# A nanobody against a Dehalococcoidia metal-sulfur cluster assembly factor

Target sequence: MEEITKEELVEVIRAQLQDVYDPEFGFNIIELGLVYDIQVNDGVAEITMTFTTPFCPYGPALIEQTRLKVLEIPEITDVKVNITFDPPWDPRVHASEDVKLLLGMTGITSLLAGGGEDLD

Starting nanobody (VHH) sequence: QVQLVETGGGLVQTGGSLRLSCKASGRDVILIFMGWFRQAPGKERDFVAKILILTSKTTYADSVKGRFTISRDNASNMVYLLMNNLKPEDTAVYYCAALAKPRNPGGRRPYNYYWGQGTQVTVSS

The two are predicted to dock like this:
Amino acid sequence: MEEITKEELVEVIRAQLQDVYDPEFGFNIIELGLVYDIQVNDGVAEITMTFTTPFCPYGPALIEQTRLKVLEIPEITDVKVNITFDPPWDPRVHASEDVKLLLGMTGITSLLAGGGEDLD
Amino acid sequence: QVQLVETGGGLVQTGGSLRLSCKASGRDVILIFMGWFRQAPGKERDFVAKILILTSKTTYADSVKGRFTISRDNASNMVYLLMNNLKPEDTAVYYCAALAKPRNPGGRRPYNYYWGQGTQVTVSS
């Protein structure tokens, strides 16, 4: 446990990316399901991710925030961010259950969340 | 800072079963992995099992596969180790362990390992 494994380092990277937020939705890129793959080789992290829309005006800032958060990890010396739209992002498939609930993508609970002041 | 408290250790006969529990507590941390290590007298600490908090993916040492099951309660920060078909060579102090990151490290290391104080498991012949 004292010596970090490659598998563990990938998951530390994933946890760091929970601090990177999509400016349009206000959720982090992990819970939105925008990060498709994380690889680490020889201190180089390669992040494969997407945007909520194909021509996101905040794309360059989001890429830089991703890179900087991963560079906080002492084992990481360089970060490459690859943007892809294959598969296309689909929040019904990719987003966490909590995000789907808040976006009104579930059945019964969407009526309660949409009601505003009378949440149970 | 993460605090880990193990319970459930004890004396059991060969072929018996025990369930260990670990409660994780702490503020402003994200747990990444939780798991179990064990240390027999005169030996180094050995990996037993771990569970990835995000997905519940499990990993086991070869010596315990098929006999031990690690699980967690999604509603709490509780992790369990169900130990079946216990053998005398399973006798050890069992330590709960966690890999965690602070939410706001403020220049500190972005992850650390944390250890419980251990619980004794003794398997008699």
């Amino acid at each position: 446990m004292e010596e970090i494994t490659k598998e563990e380092l990938v998951e530390v990277i994933r946890a760091q990316l929970q601090d990177v937020y999509d400016p349009e939705f206000g959720f982090n890129i992990i819970e939105l399901g925008l990060v498709y793959d994380i690889q680490v080789n020889d201190g180089v992290a390669e992040i494969t991710m997407t945007f909520t829309t194909p021509f996101c005006p905040y794309g360059p800032a989001l890429i830089e925030q991703t890179r900087l958060k991963v560079l906080e990890i002492p084992e990481i010396t360089d970060v490459k961010v690859n943007i892809t739209f294959d598969p296309p992002w689909d929040p019904r498939v990719h987003a966490s259950e909590d995000v789907k609930l808040l976006l009104g993508m579930t059945g019964i609970t969407s009526l309660l969340a949409g009601g505003g002041e009378d949440l149970d | 800072q993460v605090q880990l408290v193990e319970t459930g250790g004890g004396l059991v006969q060969t072929g018996g079963s025990l369930r260990l529990s670990c409660k994780a507590s702490g503020r402003d941390v994200i747990l990444i992995f939780m798991g179990w290590f064990r240390q027999a007298p005169g030996k180094e600490r050995d990996f037993v099992a771990k569970i990835l908090i995000l997905t519940s993916k499990t990993t086991y040492a070869d010596s315990v596969k098929g006999r031990f099951t690690i699980s967690r309660d999604n509603a709490s920060n509780m992790v369990y180790l169900l130990m079946n078909n216990l053998k005398p060579e399973d006798t050890a102090v069992y330590y709960c362990a966690a890999l965690a990151k602070p939410r706001n490290p403020g220049g500190r290391r972005p992850y650390n390992y944390y250890w419980g104080q251990g619980t004794q498991v003794t398997v008699s012949s």

The target is a metal-sulfur cluster assembly factor from a Dehalococcoidia bacterium. The site centres on its N-terminal helix, where acidic Glu7, Glu8, Glu11 and Asp19 flank nonpolar Val12 and Ala15, and extends to the loop from Ile73 to Glu75. The starting binder meets the helix's acids with Lys50, Lys57 and Lys101, covers the nonpolar patch with Ile32, and reaches the loop through CDR3.

Numbering is sequential along each chain and follows no antibody scheme. All structures and binding outcomes here are computed, and none has been measured. Each variant is built on the baseline, the best design so far, and compared with it.

## Variant 1: p.Leu52Tyr

Binder Leu52, in CDR2, rests against target Glu11. Under the p.Leu52Tyr variant, interaction with the target is predicted to be favoured.

Tyr52 lies across target Glu7, Glu8 and Glu11 and hydrogen-bonds to Glu7. Binder Leu54 gains contact with target Gln18, while binder Phe33 loses target Glu11. A broad ring with a hydroxyl probably suits glutamates, which offer both carbon stems and hydrogen-bond acceptors. Tyr52 is carried forward.

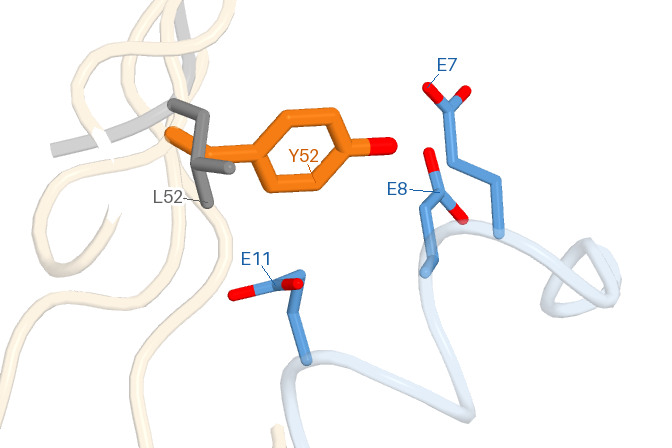
The p.Leu52Tyr substitution, with the old side chain in gray, the new one in orange, and target Glu7, Glu8 and Glu11 in blue. Throughout, dashed lines are the polar contacts of just the one model drawn; the text follows the consensus of the predictions, so the two can differ.

## Variant 2: p.Tyr52Ile

Isoleucine replaces binder Tyr52, which spans target Glu7, Glu8 and Glu11. In the model, p.Tyr52Ile greatly destabilizes the complex.

No reliable binding pose emerges. A shorter, β-branched side chain probably cannot cover the same surface, and it offers no hydrogen bond. Tyr52 stays.

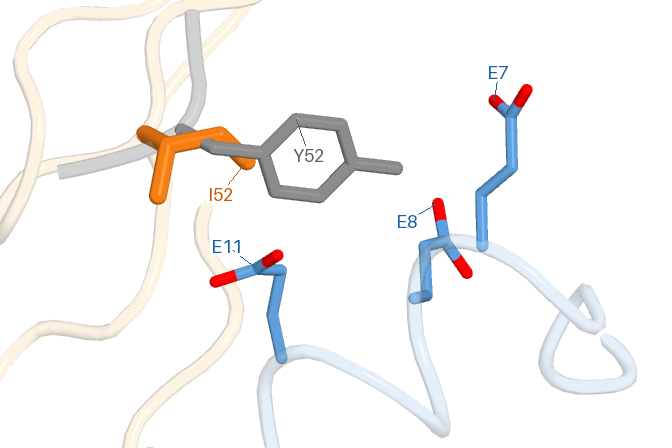
Binder p.Tyr52Ile beside target Glu7, Glu8 and Glu11.

## Variant 3: p.Tyr52Phe

This substitution removes the hydroxyl from binder Tyr52, a hydrogen-bond partner of target Glu7. The predicted outcome for binding is a decline.

Phe52 still covers all three target glutamates, but the hydrogen bond is gone, suggesting that the hydroxyl contributes beyond the ring's packing. The baseline is unchanged.

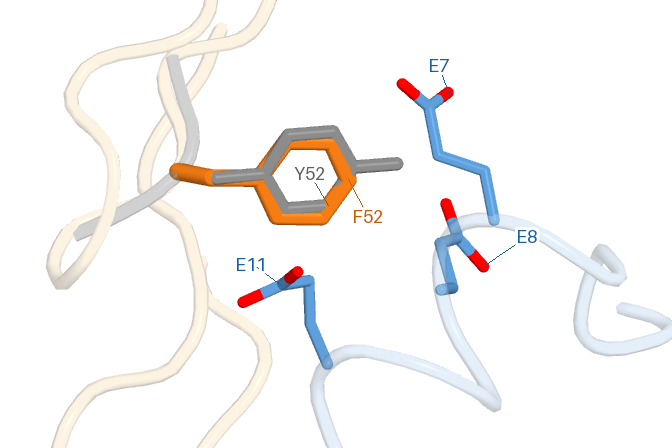
Binder p.Tyr52Phe with target Glu7, Glu8 and Glu11.

## Variant 4: p.Tyr52His

Histidine places a smaller ring where binder Tyr52 meets the three target glutamates. Introducing p.Tyr52His sharply lowers predicted affinity.

His52 contacts only target Glu11, with a hydrogen bond, and binder Leu54 loses target Arg14 and Gln18. Hydrogen bonding apparently cannot make up for the larger ring's coverage. Tyr52 is retained.

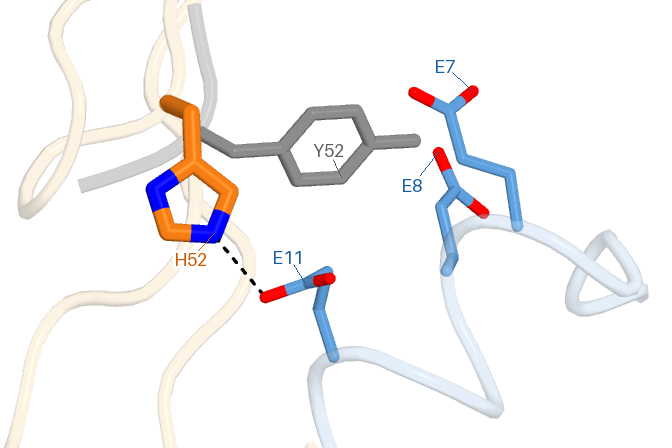
Binder p.Tyr52His near target Glu7, Glu8 and Glu11.

## Variant 5: p.Thr55Gly, p.Pro110Asp and p.Tyr111Phe

In CDR2, binder Thr55 touches target Arg14. In CDR3, Pro110 meets target Ile73 and Pro74, while Tyr111 sits against target Ile4, Val12 and Glu75, hydrogen-bonding to the last. This variant's modelled binding falls far short of the baseline.

Its placement is uncertain. Asp110 adds negative charge near an acidic site and Phe111 lacks the hydroxyl, so either could hurt, as could a more flexible CDR2. None of the three is kept.

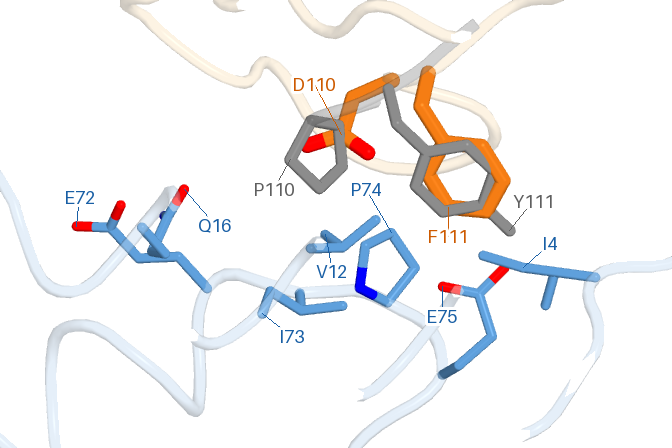
Binder p.Tyr111Phe and p.Pro110Asp with target Ile4, Val12, Gln16 and Glu72 to Glu75.

## Variant 6: p.Ile30Gly, p.Thr55Gln and p.Gly106Glu

Binder Ile30 in CDR1 grazes target Gln18, binder Thr55 touches target Arg14, and Gly106 in CDR3 has no steady partner. The predicted affinity conferred by these substitutions exceeds that of the baseline.

Gln55 keeps the Arg14 contact, while Gly30 and Glu106 make no lasting contact. Binder Pro110 trades target Pro74 for Gln16, and binder Lys101 loses its packing against target Ala15 and Gln16. These shifts do not explain the gain. All three substitutions enter the baseline.

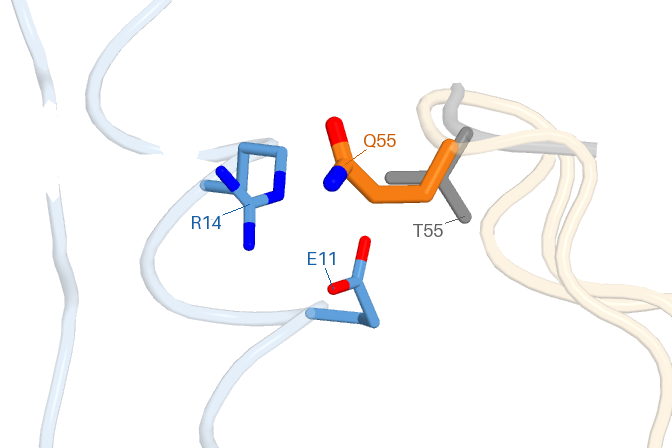
Binder p.Thr55Gln beside target Glu11 and Arg14.

## Variant 7: p.Leu54Ser and p.Tyr113Arg

Binder Leu54 in CDR2 covers target Arg14, Ala15 and Gln18. Tyr113 in CDR3 leans on target Glu8 and hydrogen-bonds to it. Under this variant, interaction is predicted to be disfavoured.

Ser54 only brushes the helix. Arg113 forms salt bridges with target Glu2 and Glu8, and binder Lys101 and Pro110 regain target Ala15 and Pro74, respectively. The new charge pairs may not repay the lost packing, though the two substitutions cannot be judged separately. Both are dropped.

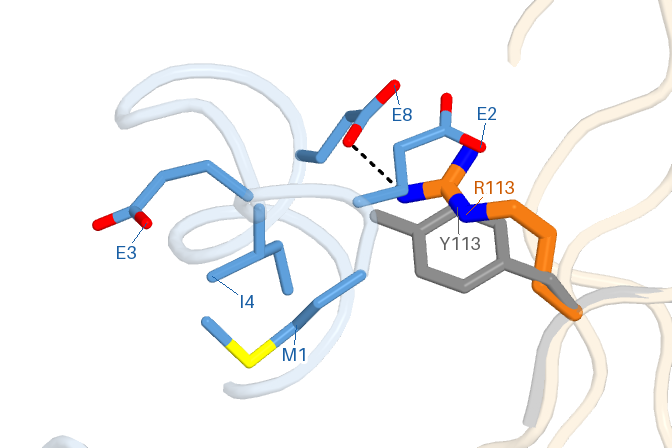
Binder p.Tyr113Arg with target Met1 to Ile4 and Glu8.

## Variant 8: p.Ile32Val and p.Tyr52Arg

Binder Ile32 in CDR1 covers target Glu11, Val12 and Ala15, and binder Tyr52 spans the neighbouring glutamates. The computed outcome is a strongly destabilized complex.

The model finds no dependable pose. Valine may underfill the nonpolar patch, and flexible arginine may be a poor stand-in for a ring despite its complementary charge. The baseline stands.

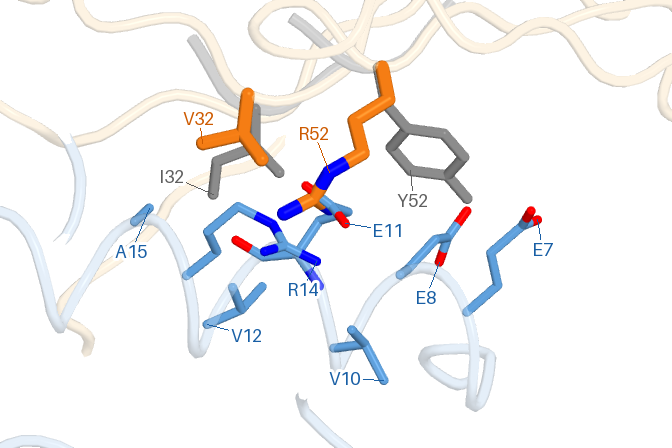
Binder p.Tyr52Arg and p.Ile32Val, overlaid on the baseline pose, with target residues including Glu7, Glu8, Glu11, Val12 and Ala15.

## Variant 9: p.Tyr52Thr

Binder Tyr52, lying across target Glu7, Glu8 and Glu11, becomes threonine. The expected outcome for binding is a steep decline.

No contacts can be assigned with confidence. Threonine keeps a hydroxyl but holds it near the backbone, probably without the reach or surface this position needs. Tyr52 remains.

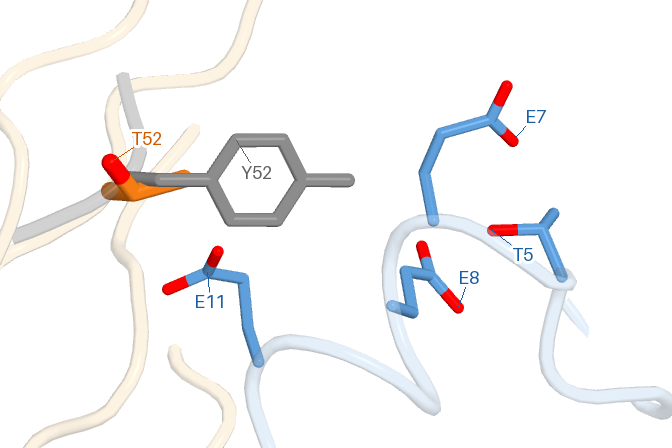
Binder p.Tyr52Thr with target Thr5, Glu7, Glu8 and Glu11.

## Variant 10: p.Leu99Ser

Binder Leu99 in CDR3 makes only light contact with target Glu8 and Val12. Introducing p.Leu99Ser greatly lowers predicted affinity.

The pose becomes unreliable, which such faint contacts do not explain. Leucine may support the surrounding binder loops in a way that small, polar serine cannot. Leu99 stays.

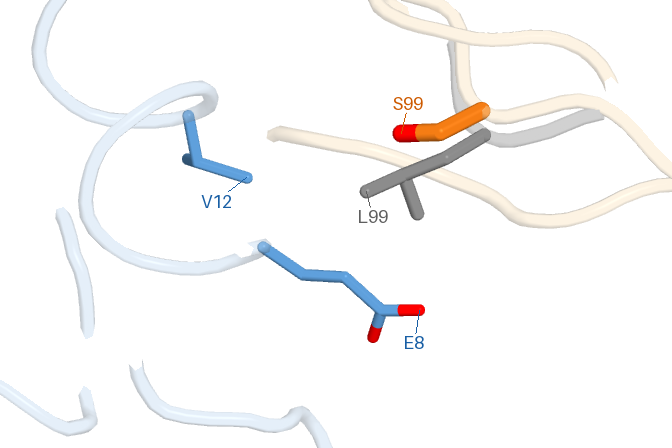
Binder p.Leu99Ser, overlaid on the baseline pose, with target Glu8 and Val12.

## Variant 11: p.Tyr111Asp

Binder Tyr111 rests on target Ile4 and Val12 and hydrogen-bonds to target Glu75. The p.Tyr111Asp variant's predicted binding underperforms the baseline by a wide margin.

No trustworthy arrangement appears. Aspartate probably leaves the nonpolar pair uncovered and repels target Glu75. Tyr111 is retained.

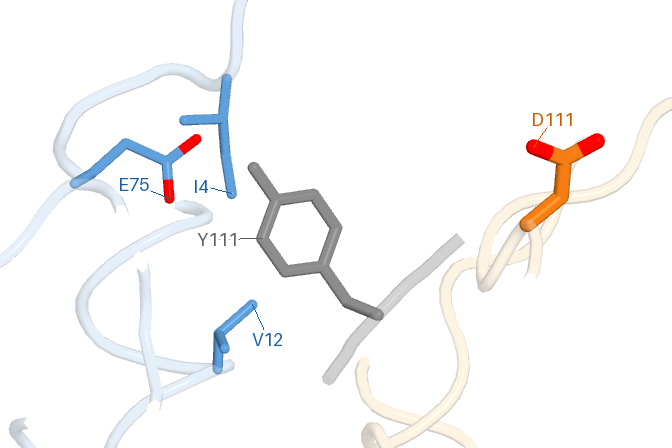
Binder p.Tyr111Asp, overlaid on the baseline pose, with target Ile4, Val12 and Glu75.

## Variant 12: p.Ile32Gly and p.Tyr111Arg

Binder Ile32 and Tyr111 both touch target Val12, within their respective patches. The modelled affinity conferred by this pair trails far behind that of the baseline.

The binder cannot be placed reliably. Arginine could in principle pair with target Glu75, but losing two hydrophobic surfaces around Val12 plausibly matters more. Neither substitution is kept.

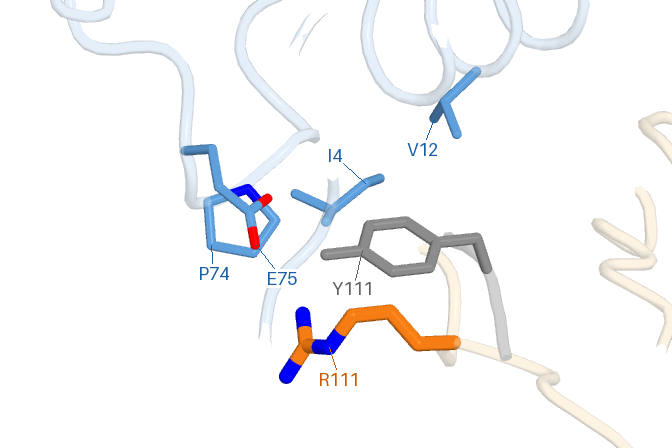
Binder p.Tyr111Arg, overlaid on the baseline pose, with target Ile4, Val12, Pro74 and Glu75.

## Variant 13: p.Gln55Thr

Binder Gln55, against target Arg14, reverts to threonine. Under p.Gln55Thr, interaction is predicted to be essentially unaffected.

Thr55 makes the same contact. The gain in variant 6 therefore probably comes from p.Ile30Gly, p.Gly106Glu or both. The baseline keeps Gln55.

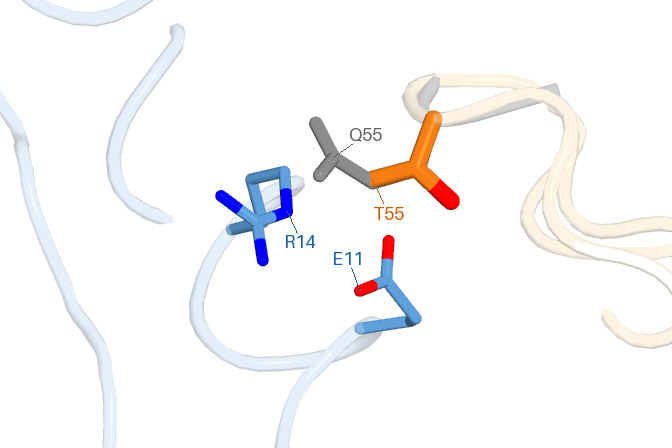
Binder p.Gln55Thr beside target Glu11 and Arg14.

## Variant 14: p.Pro102Leu and p.Arg103Tyr

Binder Pro102 and Arg103, in CDR3, make no steady contact with the target. In the model, replacing them stabilizes the complex.

Neither new residue engages the target consistently, but neighbouring Lys101 regains target Ala15. An indirect effect on loop shape is plausible, although the contacts do not establish it or single out either substitution. Both join the baseline.

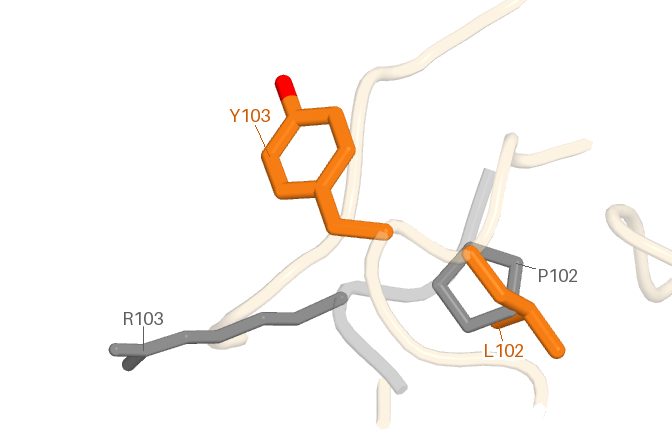
Binder p.Arg103Tyr and p.Pro102Leu, with no target residue near enough to draw.

## Variant 15: p.Ile32Val, p.Tyr111Phe and p.Tyr113Gly

Binder Ile32 covers the target's Val12 patch, while binder Tyr111 and Tyr113 hydrogen-bond to target Glu75 and Glu8, respectively. With all three changed, the predicted outcome is a large decline in binding.

No clear pose results. Losing both hydroxyls and some packing surface probably weakens several anchors at once. The baseline is unchanged.

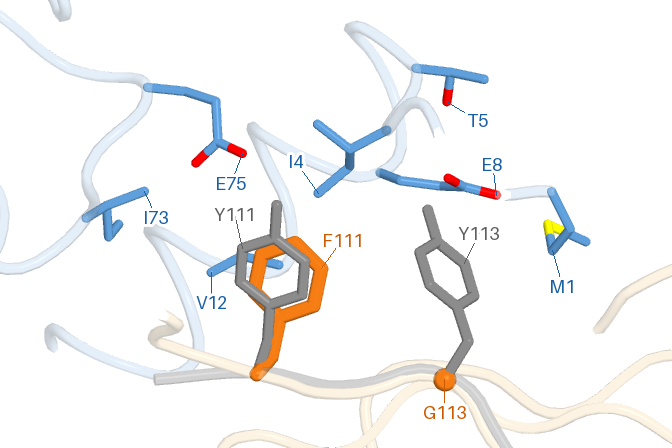
Binder p.Tyr111Phe and p.Tyr113Gly, overlaid on the baseline pose, with target residues including Ile4, Glu8, Val12 and Glu75.

## Variant 16: p.Tyr52Val, p.Arg109Glu and p.Tyr113His

Binder Tyr52 and Tyr113 engage the target helix's glutamates. Arg109 in CDR3 touches target Pro74 and forms a salt bridge with target Glu75. Introducing these substitutions sharply lowers computed affinity.

Val52 reaches only target Glu11, Glu109 grazes target Pro74, and His113 skims target Met1, Glu2 and Glu8. Binder Lys50 and Lys57 lose their salt bridges to target Glu8 and Glu7, although binder Pro110 regains Pro74. Reduced packing and a reversed charge near Glu75 may both contribute. All three substitutions are discarded.

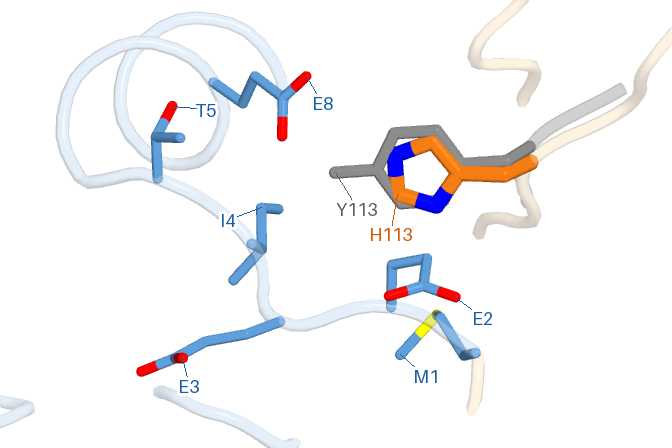
Binder p.Tyr113His with target Met1 to Thr5 and Glu8.

## Variant 17: p.Ile32Thr and p.Tyr52Asn

Binder Ile32 and Tyr52 cover adjoining parts of the target helix, sharing its Glu11. This variant's predicted binding greatly underperforms the baseline.

Its contacts cannot be resolved reliably. Two smaller polar side chains probably supply too little packing surface. Neither is carried forward.

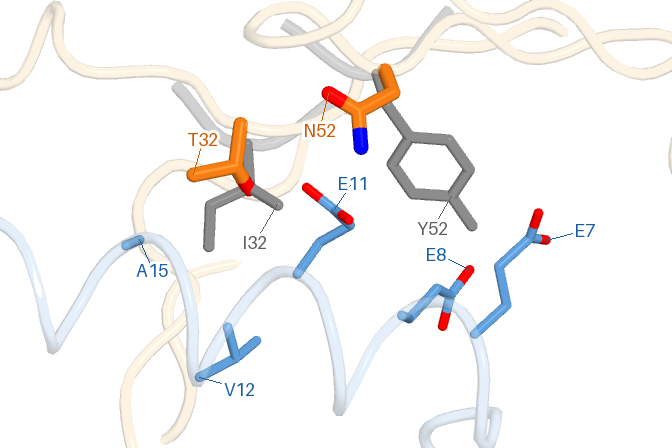
Binder p.Tyr52Asn and p.Ile32Thr, overlaid on the baseline pose, with target Glu7, Glu8, Glu11, Val12 and Ala15.

## Variant 18: p.Leu31Pro

Binder Leu31 in CDR1 has no consistent target partner. The predicted affinity conferred by p.Leu31Pro roughly equals that of the baseline.

Pro31 has no steady partner either, and the loop seems to tolerate its constrained backbone. Leu31 stays.

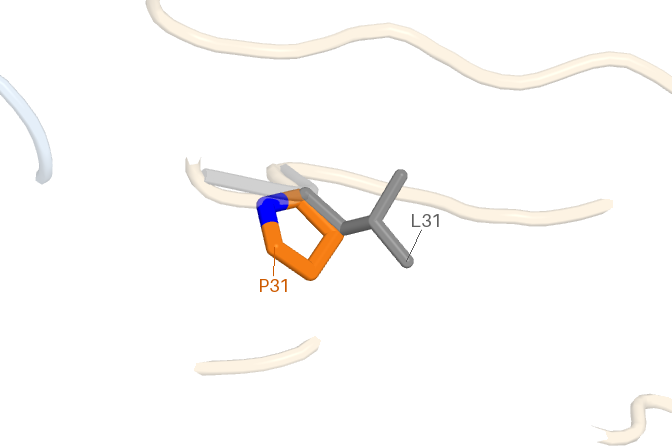
Binder p.Leu31Pro, with no target residue near enough to draw.

## The final design

The best design is variant 14, with predicted binding far better than that of the start and a confidently modelled interface. It carries p.Ile30Gly, p.Leu52Tyr, p.Thr55Gln, p.Pro102Leu, p.Arg103Tyr and p.Gly106Glu.

Final sequence: QVQLVETGGGLVQTGGSLRLSCKASGRDVGLIFMGWFRQAPGKERDFVAKIYILQSKTTYADSVKGRFTISRDNASNMVYLLMNNLKPEDTAVYYCAALAKLYNPEGRRPYNYYWGQGTQVTVSS

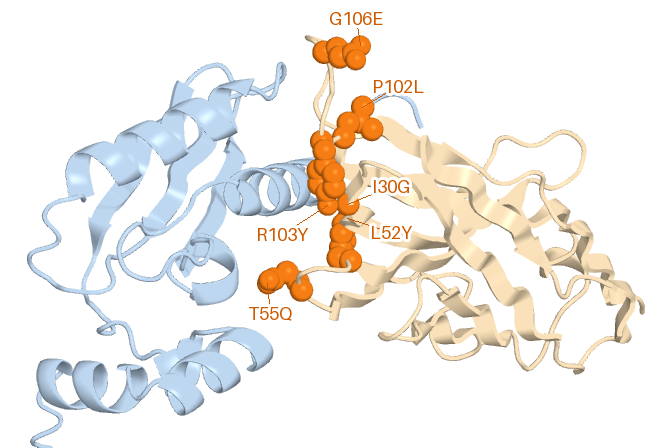
The whole final complex, with the target in pale blue, the binder in pale orange and side chains that differ from the start as orange spheres.

## What this target wants from a binder

The predictions favour tyrosines that combine broad packing with a hydrogen bond to glutamate. Binder position 52 is the clearest case: phenylalanine does worse, and histidine, isoleucine and threonine do far worse. Binder Tyr111 similarly links target Ile4, Val12 and Glu75. Binder position 99 favours leucine over serine despite its modest contact.

The modelled interface also rests on the binder's hydrophobic Ile32 and Leu54 around target Ala15, and its Tyr113 against target Glu8, although these are varied only in combinations. Binder Lys50, Lys57, Lys101 and Arg109 supply positive partners for target Glu8, Glu7, Asp19 and Glu75, respectively.

The predictions argue against shrinking the packing residues, trading them for charge alone, or placing acids at binder positions 109 to 111, near target Glu75. They leave more freedom at binder positions 31 and 55, and suggest that loop residues with little direct contact can still improve modelled binding.